Q: The target is molybdopterin-guanine dinucleotide biosynthesis protein B, from Bacillaceae.

Target sequence: MKVIQVVGFKNSGKTTVSSNVITYAASKGIKTGSVKHHSHGAPDVVPGTDSDRHLKAGATLAGVEGGGIFNVSLQLEDYDFDDILRIYELIKVEVLVVEGYKEKNYPKIVCIGNQKDFSLLDSLENVQAVFLHSHLSLPPDYHLPAFTAERLDAFEQWIDSFINL

Starting minibinder: QSASEKKKELAEKLSKFYGASVASYLDNIGLSSEYAEKYLRLADKILSENLDGLSEEEIRQKFKQAYIEAVSYAREEAAKR

Backbone model:
Amino acid sequence: MKVIQVVGFKNSGKTTVSSNVITYAASKGIKTGSVKHHSHGAPDVVPGTDSDRHLKAGATLAGVEGGGIFNVSLQLEDYDFDDILRIYELIKVEVLVVEGYKEKNYPKIVCIGNQKDFSLLDSLENVQAVFLHSHLSLPPDYHLPAFTAERLDAFEQWIDSFINL
Amino acid sequence: QSASEKKKELAEKLSKFYGASVASYLDNIGLSSEYAEKYLRLADKILSENLDGLSEEEIRQKFKQAYIEAVSYAREEAAKR
């Protein structure tokens, strides 16, 4: 399974870039997964559903299947990020797009929404590329490929070459 | 597929990946695609080597070094403008 992280500060365009990577990979028939770190408490669970009731009753994993979709909620008290990756591997995901988890050392695209966001490049490891808002330029000293929304074709070609490694 | 064929395939994929990376770097700093020629020569030299004695990690490091050499050259040329 190939893992690519998409990281950045709030409002840096992480979700847009993550969605573009997913859309491109899926358009090539690649089995694509995604996972996002939610930094502000628990992720949204729809209150009052049977799955919510099962979790509150103490289920470690609660699932709902229907209409070709399987929704699951897993209590991660005894599970780590590597356990999450094993779930995607079990279902034979070929490319996993990870939004956030900045502390992890997977190949990553860093989203830069403003000038102060460049500080991420000084602290993060395994940075492969930068995705910039259109009015920004990456300082040449970073020696990194840089993309904007105006260069999506070049970004897709780069993603294709990364996924095919 | 033999181990030799797998290493050649890996080298070709790495050549394309770092080629796309060089092109994006040059575009960001406003240099023409002509500055990619140094990378292309370094990559062709690696592809012409006997890779059987190299690990996959050693092949990856050769292309990474070729990328760094090429973008460092381009950065120096940009600084002269």

A: All structures and binding changes discussed here are computed predictions, unconfirmed by measurement.

Q: Round 1 is Y25F. In the binder's first helix, Tyr25 lies against the target's Pro140, His143 and Leu144 and hydrogen-bonds to the Pro140 backbone. What happens without its hydroxyl?

A: Predicted binding is reduced, so the starting design stays. Phe25 still meets Pro140 and His143, and binder Tyr67 gains contact with His143, but the hydrogen bond and the Leu144 contact disappear. The hydroxyl probably helps seat the ring on this target loop.

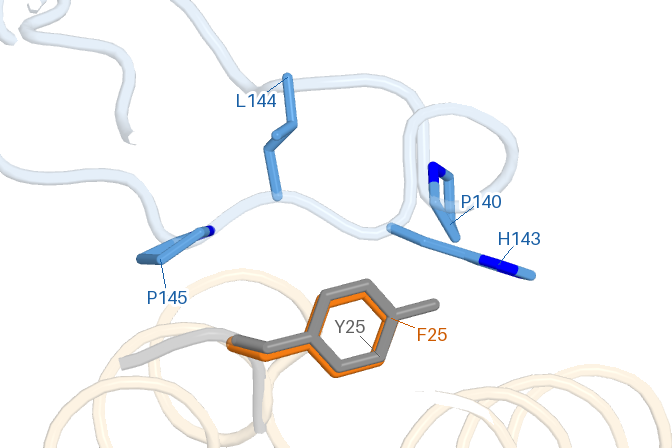
Y25F, with the old side chain gray, the new one orange, and target residues Pro140, His143, Leu144 and Pro145 blue. In every panel, a dashed line is a polar contact in that particular model; the discussion ignores those that don't recur across predictions.

Q: Round 2 is F17Q+Y67S. Binder Phe17 nestles among the target's Trp158, Ser161, Phe162 and Leu165, while Tyr67, in the binder's third helix, hydrogen-bonds to the backbone of target His143. How does the pair fare?

A: The modelled interface deteriorates sharply, and the binder cannot be placed reliably. Losing an aromatic ring from a hydrophobic patch is a plausible cause, but the two mutations' effects cannot be separated.

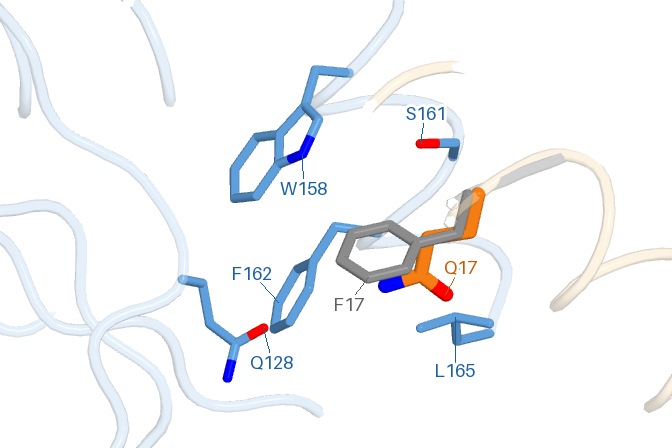
F17Q overlaid on the earlier design's pose, near target Trp158, Ser161, Phe162 and Leu165.

Q: What about K16E+N28Q in round 3? Binder Lys16 only grazes target Ser161, whereas binder Asn28 touches the target's Leu138 and Ala146 and hydrogen-bonds to the Leu138 backbone.

A: This variant is predicted to bind far more weakly, with no dependable arrangement on the target. The longer amide may misplace the hydrogen bond, or the charge reversal may be unfavorable.

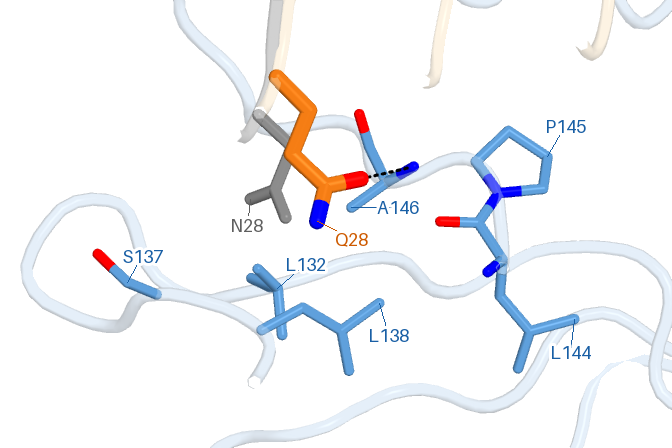
N28Q beside target residues including Ser137, Leu138 and Ala146.

Q: Round 4 brings Q1M+S15A. Neither Gln1, at the binder's tip, nor Ser15, in its first helix, keeps a consistent contact with the target. Does anything change?

A: Predicted binding is essentially unchanged, and the pair is not kept. Neither new residue engages the target, which probably explains the tolerance despite small contact shifts elsewhere.

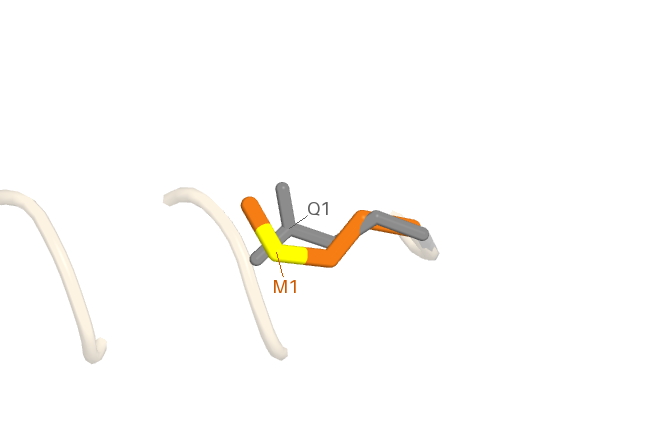
Q1M, with no target residue near enough to draw.

Q: Round 5 is F17E alone, replacing the binder ring that rests on target Trp158, Ser161, Phe162 and Leu165. What follows?

A: Predicted binding is greatly reduced, and no convincing complex emerges. This time the loss traces to position 17 alone. Glutamate would bring a charge into a largely nonpolar patch, and together with the glutamine variant it suggests that this site needs a hydrophobic side chain.

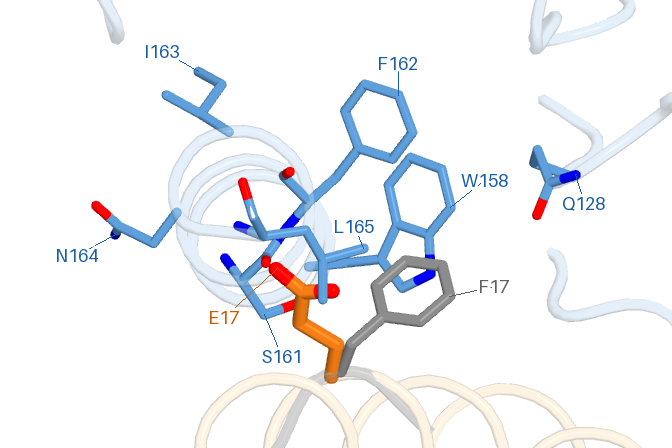
F17E superimposed on the earlier pose, among target Trp158, Ser161, Phe162 and Leu165.

Q: In round 6, Y67N+R75L alters the binder's third helix. Tyr67 bonds to the backbone of target His143, and Arg75 lies along target Pro140, Asp141 and His143, forming a salt bridge with Asp141. What is the result?

A: The design is predicted to bind much more weakly, and its position becomes uncertain. Leucine cannot form the salt bridge, and asparagine may be too short to replace tyrosine's bond. Either could loosen the hold on this loop.

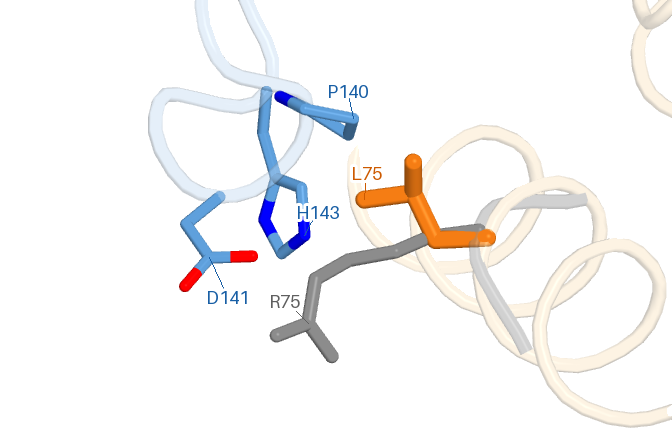
R75L placed on the earlier pose, with target Pro140, Asp141 and His143.

Q: Round 7 is D27S+Y67E. Binder Asp27 makes a salt bridge with target Arg151, and binder Tyr67 has its backbone bond to target His143. How does this go?

A: The modelled interface deteriorates severely, leaving no trustworthy placement. Serine gives up the charge pairing, and glutamate lacks tyrosine's ring and donor hydroxyl. All three variants replacing Tyr67 do badly, which suggests it matters, though each carries a second mutation.

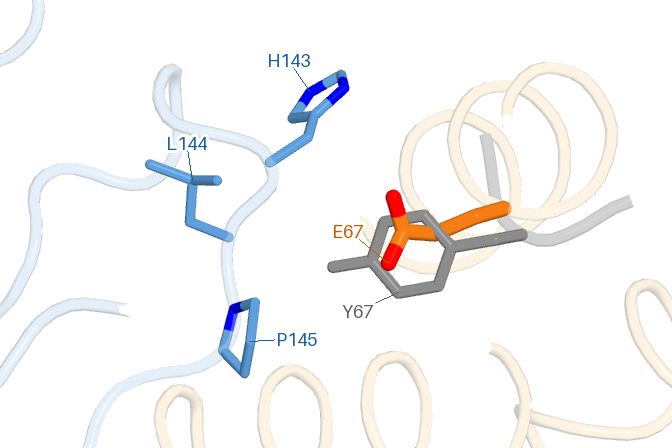
Y67E next to target His143, Leu144 and Pro145.

Q: Round 8 tries K13W. Binder Lys13 reaches Asn164 and Leu165 at the end of the target chain, hydrogen-bonding to the Asn164 backbone. What does tryptophan do?

A: Predicted binding is strongly reduced, so the starting design still stands. There is no reliable complex to inspect, but a bulky, rigid ring may be unable to follow lysine's flexible path to that backbone.

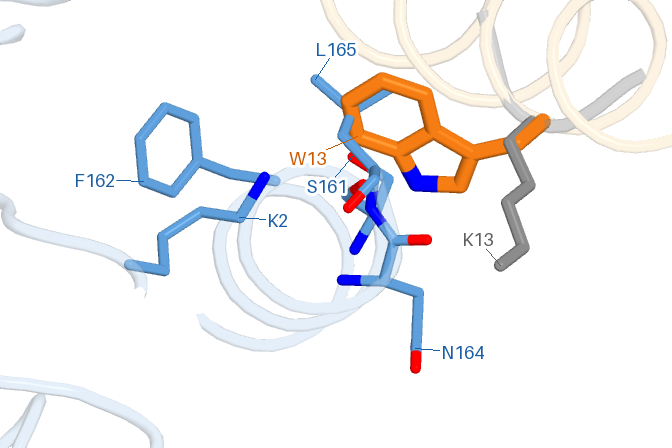
K13W overlaid on the earlier pose, near target Phe162, Asn164 and Leu165.

Q: Round 9 is S24A. Binder Ser24 sits against the target's Pro145 and Phe147 and hydrogen-bonds to its Ala146 backbone. What comes of removing this hydroxyl?

A: The modelled interface improves, making this the best design so far. Ala24 keeps both nonpolar contacts without the bond, while binder Asn28 gains hydrogen bonds to target Ser137. A methyl group may suit this snug spot better, since a buried hydroxyl must repay the cost of shedding water.

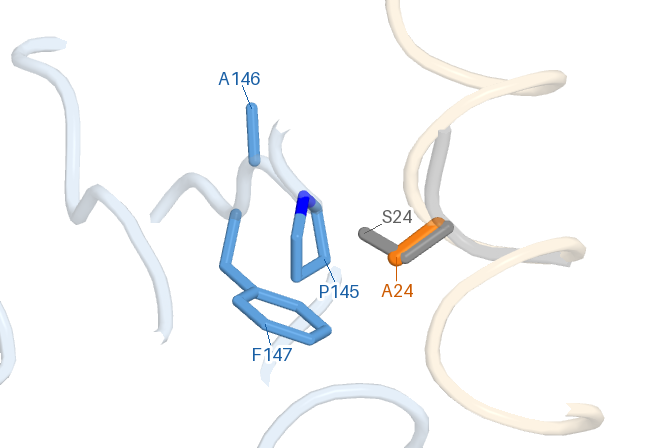
S24A against target Pro145, Ala146 and Phe147.

Q: With S24A carried forward, round 10 adds K13R+A24M. Binder Lys13 contacts target Asn164 and Leu165, and binder Ala24 contacts target Pro145 and Phe147. How do the larger residues compare?

A: The variant is predicted to bind far more weakly and is dropped. The binder adopts a different pose: Arg13 meets target Asn20, Thr23 and Tyr24 and pairs with Glu156, while Met24 meets target Gly13, Thr16 and His133. Methionine may overfill the original site, although arginine could also contribute.

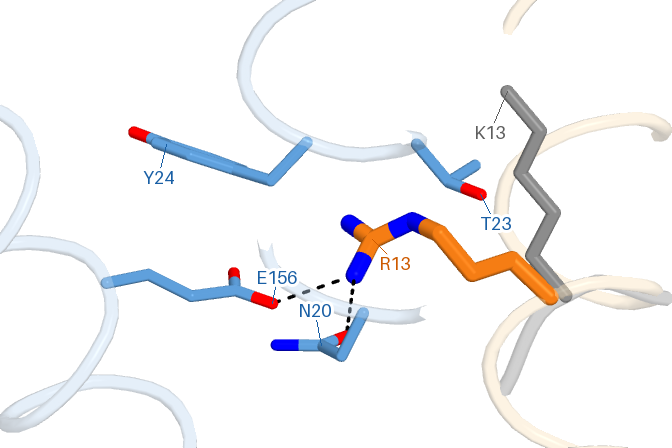
K13R with the old binder laid onto the new pose, near target Asn20, Thr23, Tyr24 and Glu156.

Q: Round 11 is A20L+L31M. Binder Ala20 touches target Trp158, while Leu31, in a binder loop, has no lasting target contact. What is the prediction?

A: It is predicted to bind more tightly, so both mutations join S24A in the best design so far. Leu20 reaches target Gln157 as well as Trp158, and Met31 stays off the interface. Binder Tyr25 loses its hold on target Pro140, and binder Asn28 its backbone bond to target Ser137. Leucine's extra surface plausibly outweighs those losses, but neither mutation is tested alone.

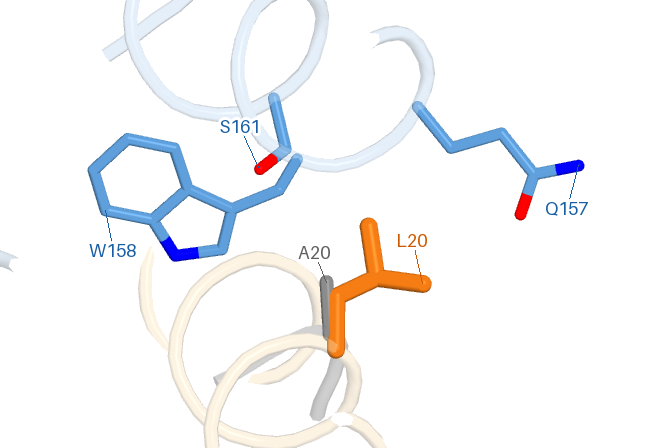
A20L beside target Gln157, Trp158 and Ser161.

Q: Round 12 makes N28M in that design, where binder Asn28 rests on target Ala146. What is the effect?

A: Predicted binding stays about level, and asparagine is retained. Met28 spreads across target Leu132, Ala146 and Phe147. That nonpolar surface seems to accommodate methionine, but the contacts do not explain why the wider reach brings no gain.

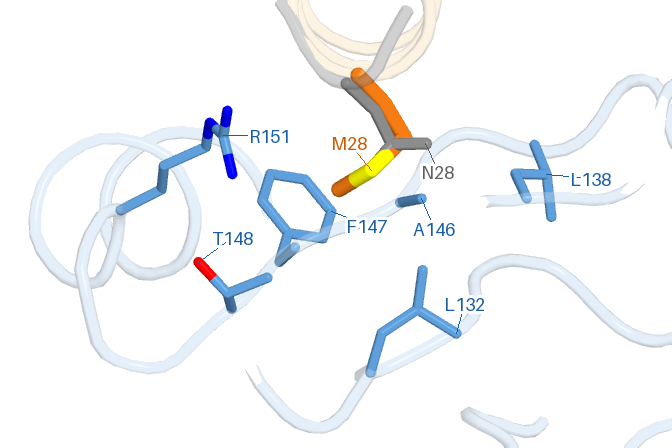
N28M among target residues including Leu132, Ala146 and Phe147.

Q: Round 13 is L14I, at a binder leucine that leans on target Leu165. Does the branching matter?

A: The modelled interface is about as good as before, so Leu14 stays. Ile14 still touches Leu165. Binder Tyr25 and Asn28 regain bonds to the backbones of target Pro140 and Leu138, while binder Lys13 loses its packing against target Asn164 and Leu165. These shifts may offset one another.

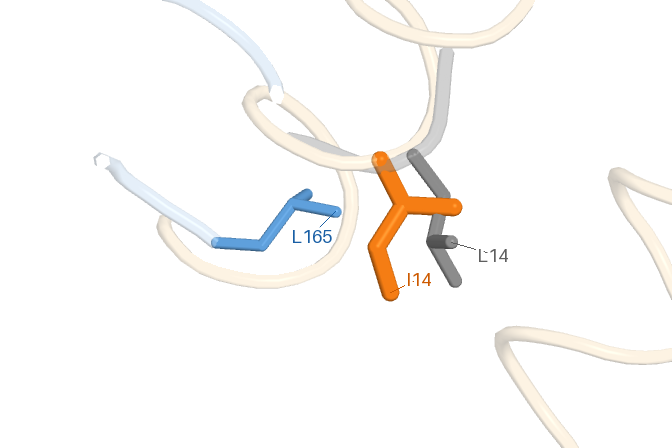
L14I next to target Leu165.

Q: Round 14 is S21E. Binder Ser21 touches target Pro145 and hydrogen-bonds to target Trp158. How does glutamate fare?

A: Predicted binding is greatly reduced, and the mutation is discarded. The binder sits differently, with Glu21 against target His133 and hydrogen-bonded to Ser134. The original space between Pro145 and Trp158 is probably too tight and nonpolar for a long, charged side chain.

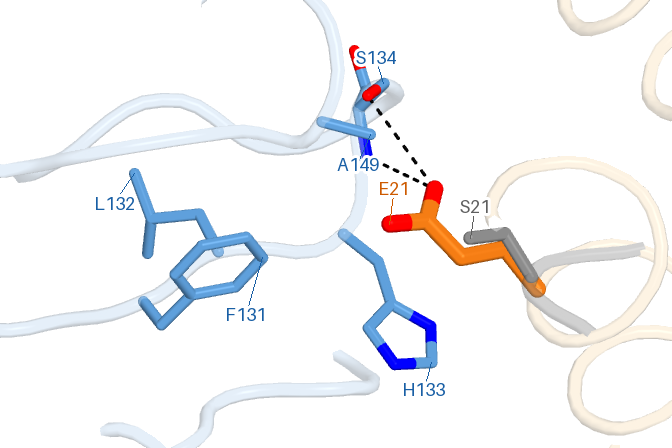
S21E with the old binder superimposed on the new pose, near target Leu132, His133 and Ser134.

Q: Round 15 is L14V, shortening the binder leucine that meets target Leu165. What happens?

A: Predicted binding is effectively unchanged, so the mutation is not adopted. Val14 keeps the Leu165 contact. Binder Tyr25 recovers its interactions with target Pro140 and Leu144, while binder Lys13 again loses packing. As with isoleucine, a modest aliphatic side chain appears sufficient.

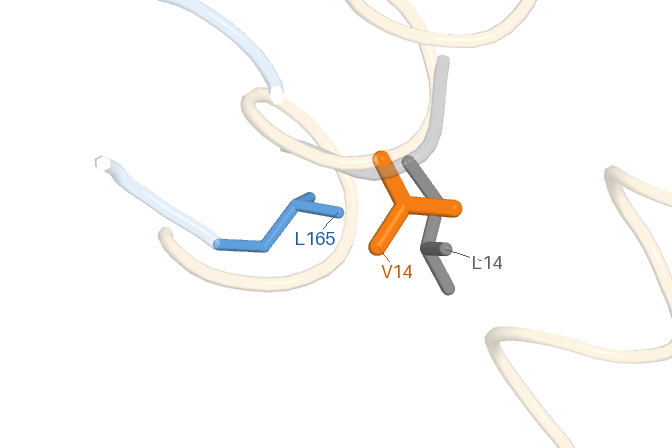
L14V beside target Leu165.

Q: Which design is best overall?

A: It is S24A+A20L+L31M, from round 11, which has a confidently modelled interface and is predicted to bind more tightly than the start.

Final sequence: QSASEKKKELAEKLSKFYGLSVAAYLDNIGMSSEYAEKYLRLADKILSENLDGLSEEEIRQKFKQAYIEAVSYAREEAAKR

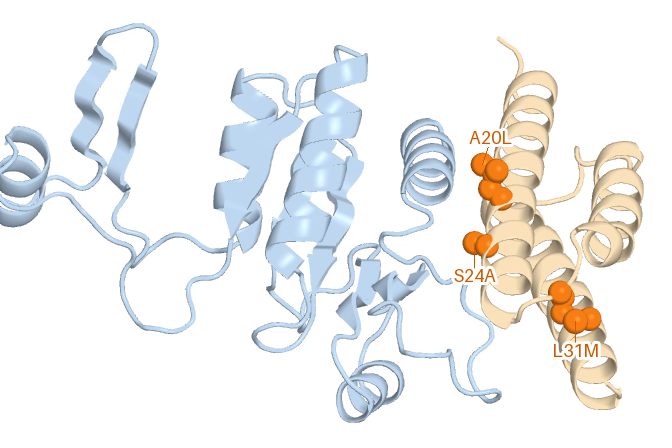
The final complex, with the target pale blue, the binder pale orange and the S24A+A20L+L31M side chains as orange spheres.

Q: What does this target want from a binder?

A: The predictions favor a helix that covers the target's hydrophobic surface around Trp158, Phe162 and Leu165 and continues across Pro145 and Phe147. On the binder, that means an aromatic Phe17, probably leucine at 20, and small residues at 21 and 24, with alanine preferred to serine at 24. Position 14 accepts leucine, isoleucine or valine, and position 28 accepts asparagine or methionine.

Around that core, they favor keeping binder Lys13 for the backbone of target Asn164, and Tyr25 for the target's His143 loop. Binder Tyr67 and Arg75 on that same loop, and Asp27 opposite target Arg151, also seem worth keeping, though the evidence comes from paired mutations. The predictions argue against glutamate at binder positions 17 or 21, tryptophan at 13, phenylalanine at 25 and, less certainly, a long side chain at 24.